# Changes to a nanobody against a peptidase C39 domain-containing protein

The target is a peptidase C39 domain-containing protein: MFQKKVHYVSQLGSMDCGIACLTMILNYYGCKSDIVDIGAEIQIGRDGMTLAQMKKIAEKHGFKFAAYQYNHEEKNLIEYLPAILCNDSHYVVVDKTKKKGKYILFDPANGRRVVDFLELRNGYKDISCVRYSK

The starting nanobody, numbered sequentially along its chain, is: QVQLQESGGGSVQAGGSLKLSCAASGRTISEYDIGWFRQAPGQDREFVATISWDGIINYADSVKGRFTISRDNAKNTGYLQMNSLKPEDTAVYYCAAKYTDYETDKPDPTYWGQGTQVTVSS

Folding the sequences together gives this model.
């Protein structure tokens, strides 16, 4: 089995970043669902998708979803990639690249870009969200 | 652009060992994942082992503990050490290389060697 890749999913509306990130992670682990299918499973409020809602959908698809604190240590983050990161208003997916210290950021609103760890540390909380099978 | 050539196959008795090599040319393989696959007559090609460009290793359950995949990027070569061989390990063994990249405009094909026969007699 060769190494898998995250495939970018754009958000459909301004409140859909969480649904898009979850769709990217579910598809990485083998669910063949698009953002419309995932979005139909839940009603999100005006503040967007919560982590509890992400967990509920992931578990419905037979996968474990948990949030892990990585304490802003790069080595701890790497263990959980690809992962969902968040700030107060937004969700993104992050994975490692072939270049040490460089990460690919999948922003459902703005596309893909390569960032260093300092950008992740400064822009997002020290909690990463991963999806995995039991 | 990557050419792979397997060597080290042959015939051994059950319990024996063989070491397969996968020599790459055309490009350096340090950024490629390397894999070994095998195919017995009348069967589909099956996964044996992979080693990623950053050193992550995976084995098929049927070979775990008996086979060891490795790579030497300086020699542009991948290896499969096969110990405690069984008649059911008899197959043509293929080396594969894949360049996995997040650049959306680049294809990421799998390159295959020609295969080397491994025969394990009881």
């Amino acid at each position: 089995m060769f190494q898998k890749k995250v495939h970018y999913v754009s958000q459909l509306g301004s409140m859909d970043c969480g649904i898009a990130c979850l769709t990217m992670i579910l598809n990485y682990y083998g669910c063949k669902s698009d953002i419309v299918d995932i979005g139909a499973e839940i009603q999100i409020g005006r503040d967007g998708m919560t982590l509890a809602q992400m967990k509920k959908i992931a578990e419905k698809h037979g996968f474990k979803f948990a949030a892990y604190q990585y304490n802003h240590e790069e080595k701890n983050l790497i263990e959980y990639l690809p992962a969902i990161l968040c700030n107060d208003s937004h969700y993104v997916v992050v994975d490692k690249t072939k270049k040490k210290g460089k990460y690919i950021l999948f922003d459902p609103a703005n596309g893909r870009r390569v960032v260093d760890f300092l950008e992740l540390r400064n822009g997002y909380k020290d909690i990463s969200c991963v999806r995995y099978s039991k | 652009q990557v050419q792979l050539q397997e060597s080290g196959g042959g015939s051994v008795q059950a319990g024996g060992s063989l070491k397969l090599s996968c020599a790459a040319s055309g490009r350096t393989i340090s950024e490629y994942d390397i894999g070994w696959f095998r195919q017995a007559p009348g069967q589909d090609r099956e996964f044996v082992a992979t080693i990623s460009w950053d050193g992550i290793i995976n084995y098929a359950d049927s070979v775990k503990g008996r086979f060891t995949i490795s790579r030497d990027n300086a020699k542009n070569t991948g290896y499969l050490q096969m110990n405690s061989l069984k008649p059911e390990d008899t197959a043509v063994y293929y080396c594969a290389a894949k360049y996995t990249d997040y650049e959306t405009d680049k294809p990421d094909p799998t390159y295959w060697g020609q295969g080397t026969q491994v025969t394990v007699s009881s």

All structures and effects on binding described here are computed, not measured.

## Round 1: proline for Ala96, isoleucine for Tyr99

Proline in place of Ala96 and isoleucine in place of Tyr99 are predicted to leave the nanobody binding less tightly. In the starting design, these CDR3 residues rest against target Phe2 and Lys98, respectively. The variant has no reliable pose, so its contacts cannot explain the loss or assign it to either change. The starting design remains the running best.

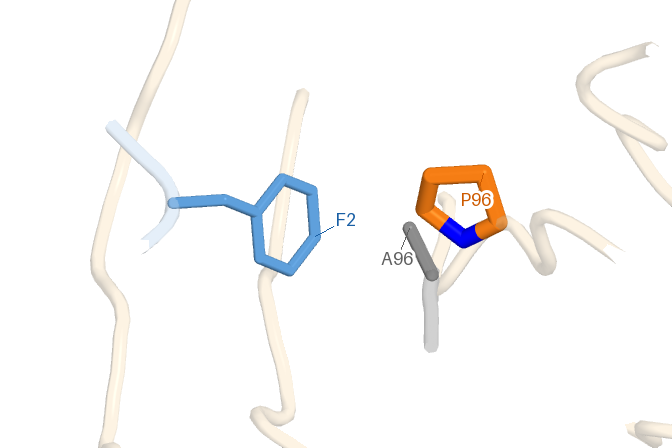
Proline (orange) in place of Ala96 (gray) is laid onto the earlier pose, with target Phe2 (blue). These views use one predicted model apiece and draw its polar contacts as dashes; the text counts only contacts that most of the models share.

## Round 2: tyrosine for Asp101

The sequence containing tyrosine in place of Asp101 is predicted to bind more loosely. Asp101, in CDR3, hydrogen-bonds through its backbone to target Lys5, while the tyrosine's contacts are uncertain. A bulky ring may fit this part of the loop poorly, and the change is dropped.

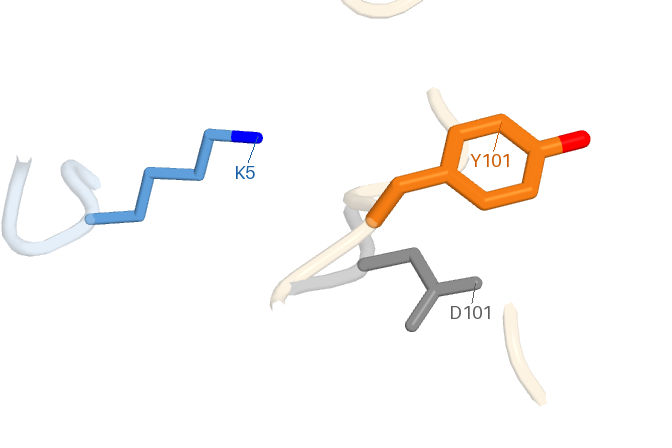
Tyrosine in place of Asp101 is shown with target Lys5.

## Round 3: glutamate for Thr100, arginine for Thr110

With glutamate in place of Thr100 and arginine in place of Thr110, the binder's hold is expected to loosen. Within CDR3, Thr100 touches target Lys5 and makes a backbone hydrogen bond to target Lys98, while Thr110 lies against target Phe2. Long, charged side chains may suit these packing roles poorly, but the variant cannot be placed with confidence. Neither change is kept.

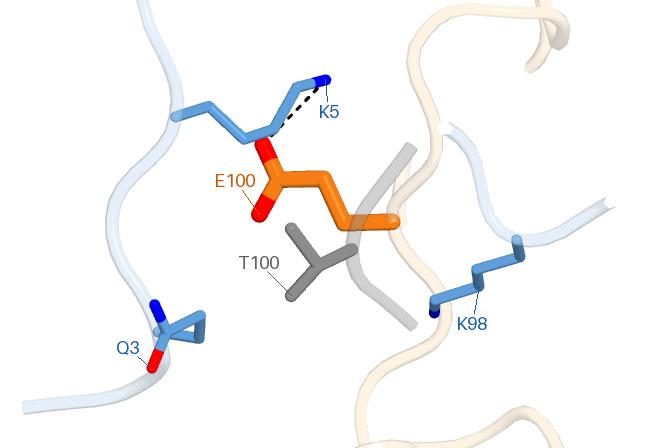
Glutamate in place of Thr100 is shown with target Gln3, Lys5 and Lys98.

## Round 4: glutamate for Asp54, isoleucine for Thr100

Glutamate in place of Asp54 and isoleucine in place of Thr100 are predicted to leave the nanobody binding more tightly. In CDR2, Glu54 preserves the salt bridge to target Lys96. Ile100 keeps the threonine's contacts and also reaches target Phe2 and Gln3, although binder Trp53 loses touch with target Thr97. The larger nonpolar side chain plausibly buries more surface, but its effect is not separated from that of Glu54. Both enter the running best.

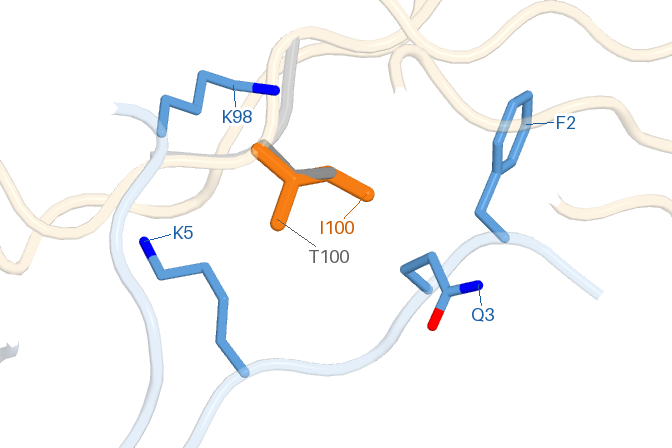
Isoleucine in place of Thr100 is shown with target Phe2, Gln3, Lys5 and Lys98.

## Round 5: threonine for Asp33, glycine for Asp108

The sequence containing threonine in place of Asp33 and glycine in place of Asp108 is predicted to bind far more loosely. Asp33, in CDR1, contacts target Phe2, and Asp108, in CDR3, forms a salt bridge with target Lys5. No dependable pose emerges. Glycine cannot form that bridge and may make the loop more flexible, but either change could be responsible, and both are discarded.

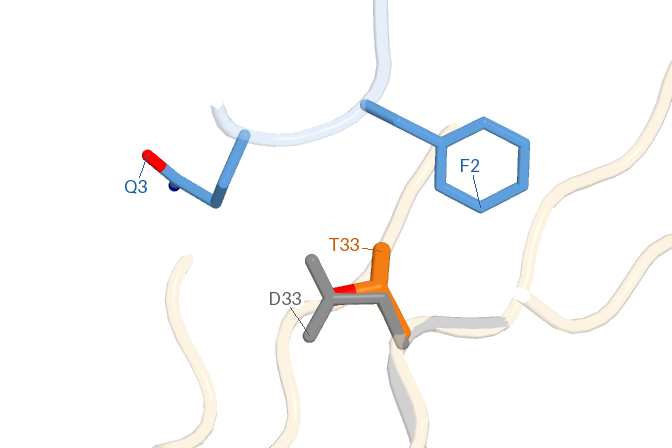
Threonine in place of Asp33 is laid onto the earlier pose, with target Phe2 and Gln3.

## Round 6: phenylalanine for Tyr102

With phenylalanine in place of Tyr102, the binder's hold is expected to tighten greatly. This CDR3 tyrosine lies against target Lys5, Val6, Asp95, Ile104 and Phe106. It hydrogen-bonds to the target's Asp95 and Val6 backbone, and through its own backbone to target Arg112. Phenylalanine instead settles against target Lys5, Lys96, Thr97 and Lys98.

Elsewhere, binder Glu103 now touches target Val114, and binder Glu54 and Asp105 gain hydrogen bonds to the target's Gln3 and Tyr8 backbone, respectively. Binder Asp101 loses contact with target Lys98. Removing the hydroxyl seems to free the ring to lie along the nonpolar stems of the lysines, letting the loop reseat. The change is carried forward.

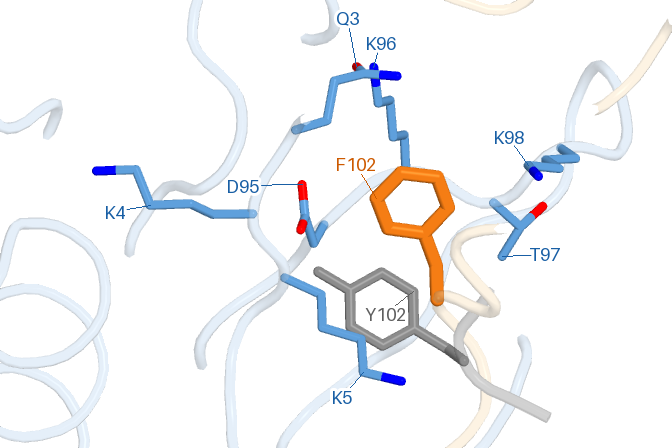
Phenylalanine in place of Tyr102 is shown with target Gln3 to Lys5 and Asp95 to Lys98.

## Round 7: aspartate for Trp53, asparagine for Asp101

Aspartate in place of Trp53 and asparagine in place of Asp101 are predicted to leave the nanobody binding more tightly. In CDR2, Trp53 only leans on target Lys98, whereas Asp53 forms a salt bridge with it and hydrogen-bonds to target Gln3. Asn101 retains the backbone bond to target Lys5. Target Gln3 also loses its bond to binder Glu54, but now packs against binder Asp33 and offers it a backbone hydrogen bond. Charge pairing may explain the gain, though this round does not separate the changes. Both join the running best.

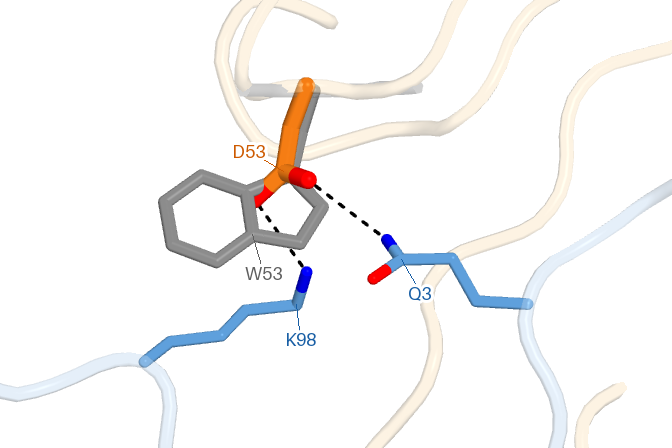
Aspartate in place of Trp53 is shown with target Gln3 and Lys98.

## Round 8: asparagine for Asp33, serine for Asn58

The sequence containing asparagine in place of Asp33 and serine in place of Asn58 is predicted to bind much more loosely. Asp33 touches target Phe2 and Gln3 and hydrogen-bonds to both the backbone and side chain of the latter. Asn58, in CDR2, only grazes target Met1. Swapping an acceptor oxygen for a donor group at position 33 could upset those bonds, but the pose is uncertain and the serine may contribute. Neither change is kept.

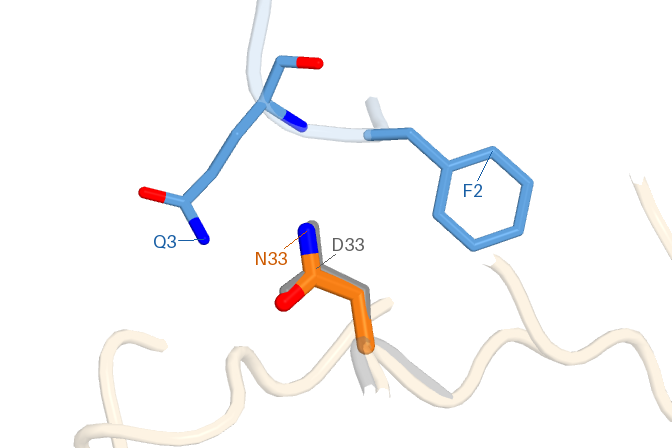
Asparagine in place of Asp33 is laid onto the earlier pose, with target Phe2 and Gln3.

## Round 9: glutamate for Lys106

With glutamate in place of Lys106, the binder's hold is expected to stay about the same. Either residue at this CDR3 position bonds to target Lys5 through its backbone, which probably explains why reversing the charge matters little. The running best keeps Lys106.

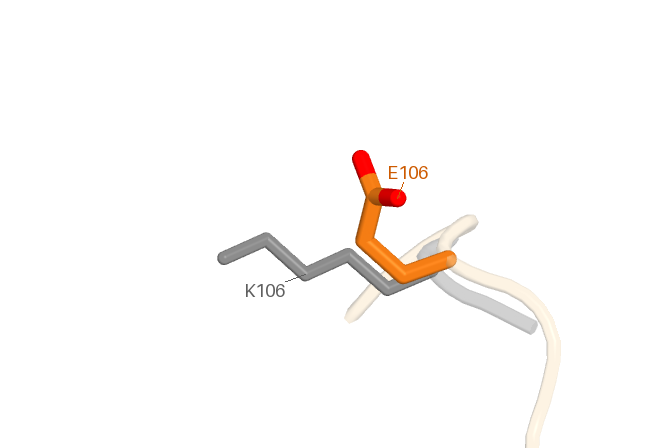
Glutamate in place of Lys106 is shown, with no target residue near enough to draw.

## Round 10: aspartate for Asn101, glutamate for Lys106

Aspartate in place of Asn101 and glutamate in place of Lys106 are predicted to leave the nanobody binding about as tightly. Both backbone bonds to target Lys5 persist, and binder Thr104 gains a hydrogen bond to that lysine without evident benefit. Since restoring Asp101 makes little difference, Asp53 probably accounts for the gain in round 7. The running best is unchanged.

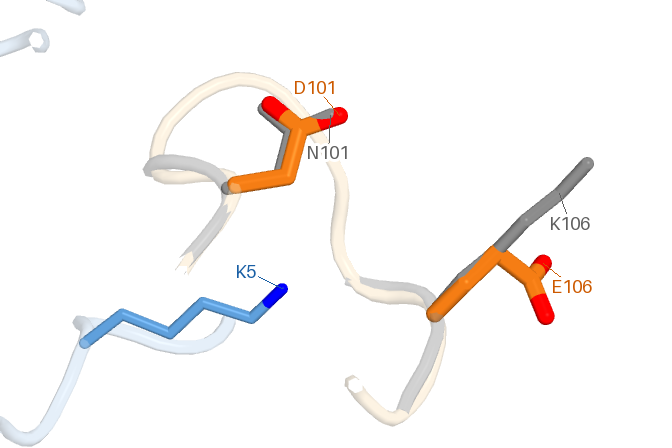
Aspartate in place of Asn101 and glutamate in place of Lys106 are shown with target Lys5.

## Round 11: serine for Thr104

The sequence containing serine in place of Thr104 is predicted to bind far more loosely. Thr104, in CDR3, makes a backbone hydrogen bond to target Lys5. Serine could do the same, yet the variant finds no convincing pose, so the contacts do not explain the result. Threonine's branched side chain may help shape the loop, and it is retained.

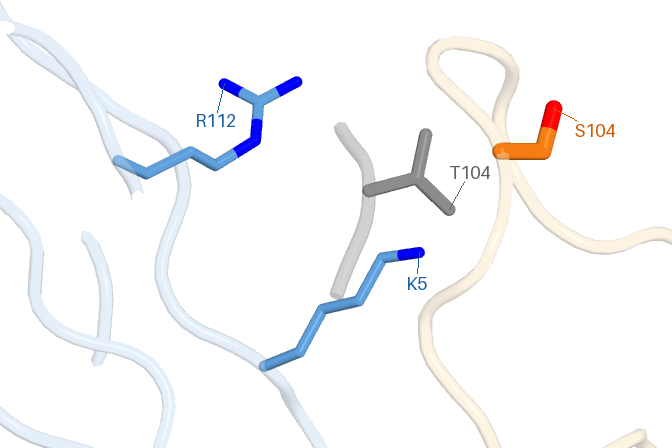
Serine in place of Thr104 is laid onto the earlier pose, with target Lys5 and Arg112.

## Round 12: arginine for Asp105, proline for Asp108

With arginine in place of Asp105 and proline in place of Asp108, the binder's hold is expected to loosen sharply. In CDR3, Asp105 touches target His7, bonds to the backbone of target Tyr8 and forms a salt bridge with target Arg112, while Asp108 pairs with target Lys5. The new contacts are unknown, but neither replacement can supply those bridges. Arginine may also be repelled, and proline may distort the loop. Both are dropped.

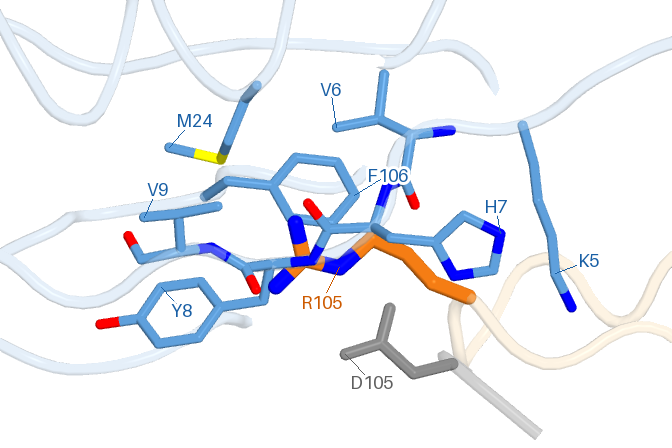
Arginine in place of Asp105 is laid onto the earlier pose, with target Lys5 to Val9, Met24 and Phe106.

## Round 13: glutamate for Phe102

Glutamate in place of Phe102 is predicted to leave the nanobody binding less tightly. The ring's packing against target Lys5 and Lys96 to Lys98 gives way to a salt bridge with target Lys96, close to the like charge of target Asp95. Binder Glu54 loses its own bridge to that lysine, and binder Asp33 and Glu103 stop packing against target Gln3 and Thr97, respectively. Lost packing and repulsion likely outweigh the new bridge. Phe102 stays.

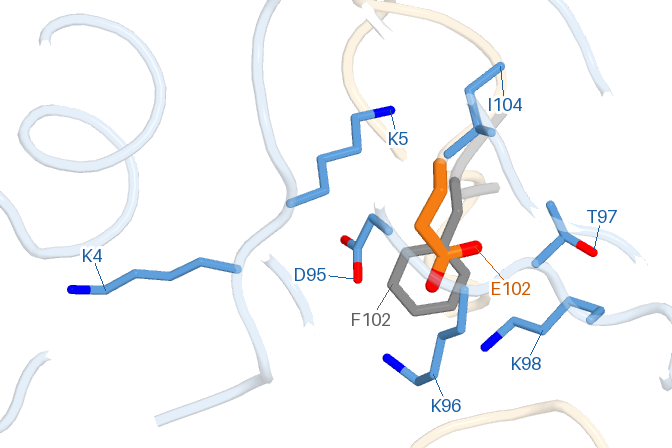
Glutamate in place of Phe102 is shown with target Lys4, Lys5, Asp95 to Lys98 and Ile104.

## Round 14: tyrosine for Asp33, proline for Phe102

The sequence containing tyrosine in place of Asp33 and proline in place of Phe102 is predicted to bind much more loosely. It lacks both the carboxylate that bonds to target Gln3 and the ring that lies among the target's lysines. Either loss could matter, and there is no trustworthy pose to distinguish them. The running best stands.

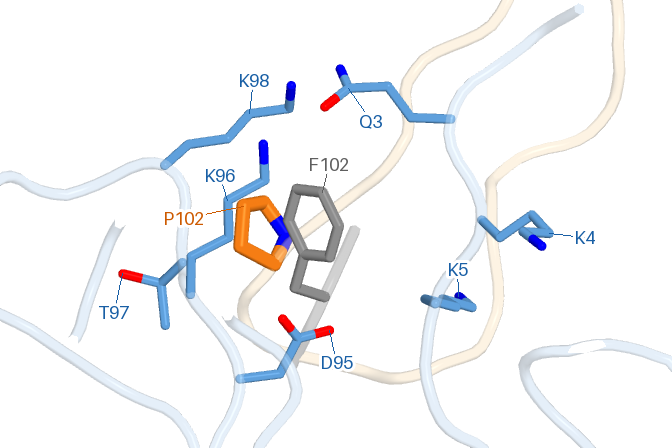
Proline in place of Phe102 is laid onto the earlier pose, with target Gln3 to Lys5 and Asp95 to Lys98.

## Round 15: tyrosine for Asp33

With tyrosine in place of Asp33 as the only change, the binder's hold is expected to loosen greatly. Tyrosine thus suffices for a large loss, leaving the proline's effect in round 14 unknown. Its placement is uncertain, but the ring probably crowds target Phe2 and Gln3 and cannot reproduce the aspartate's hydrogen bonds. Asp33 stays.

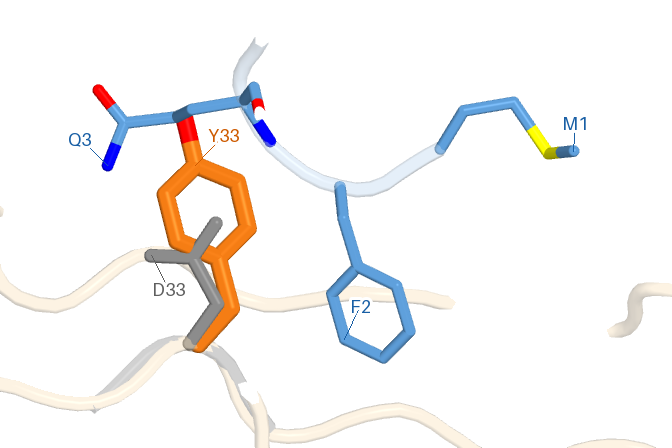
Tyrosine in place of Asp33 is laid onto the earlier pose, with target Met1, Phe2 and Gln3.

## The overall best design

The best design comes from round 7 and is predicted to bind far more tightly than the starting nanobody, with a confidently modelled interface. It carries Asp53, Glu54, Ile100, Asn101 and Phe102.

Its sequence is: QVQLQESGGGSVQAGGSLKLSCAASGRTISEYDIGWFRQAPGQDREFVATISDEGIINYADSVKGRFTISRDNAKNTGYLQMNSLKPEDTAVYYCAAKYINFETDKPDPTYWGQGTQVTVSS

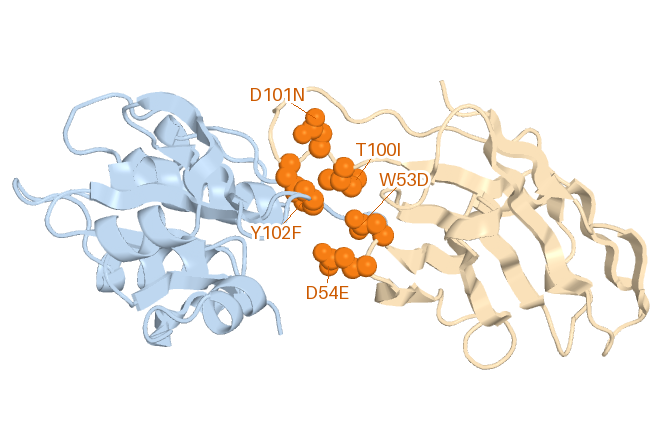
The final complex shows the target in pale blue, the binder in pale orange and the changed side chains as orange spheres.

## What this target wants from a binder

The predictions favor a binder that grips the target's N-terminal loop and its Lys96 to Lys98 stretch. Target Phe2 is surrounded by binder Asp33, Phe37, Thr50, Ala96, Lys98 and Thr110, while target Lys5 bonds to the CDR3 backbone.

On the binder, the clearest preferences are phenylalanine over tyrosine or glutamate at 102, threonine over serine at 104, and a small hydrogen-bond acceptor, aspartate, at 33. Acidic side chains at 53, 54, 105 and 108 pair with target Lys98, Lys96, Arg112 and Lys5, respectively, and nonpolar Ile100 adds packing, though these preferences rest on paired changes. Position 101 accepts aspartate or asparagine, and 106 accepts lysine or glutamate.

The predictions disfavor tyrosine at binder positions 33 and 101, an acid at 102 beside target Asp95, and the tested combinations that remove binder Asp105 or Asp108 or alter the residues at 33, 96 or 110 around target Phe2.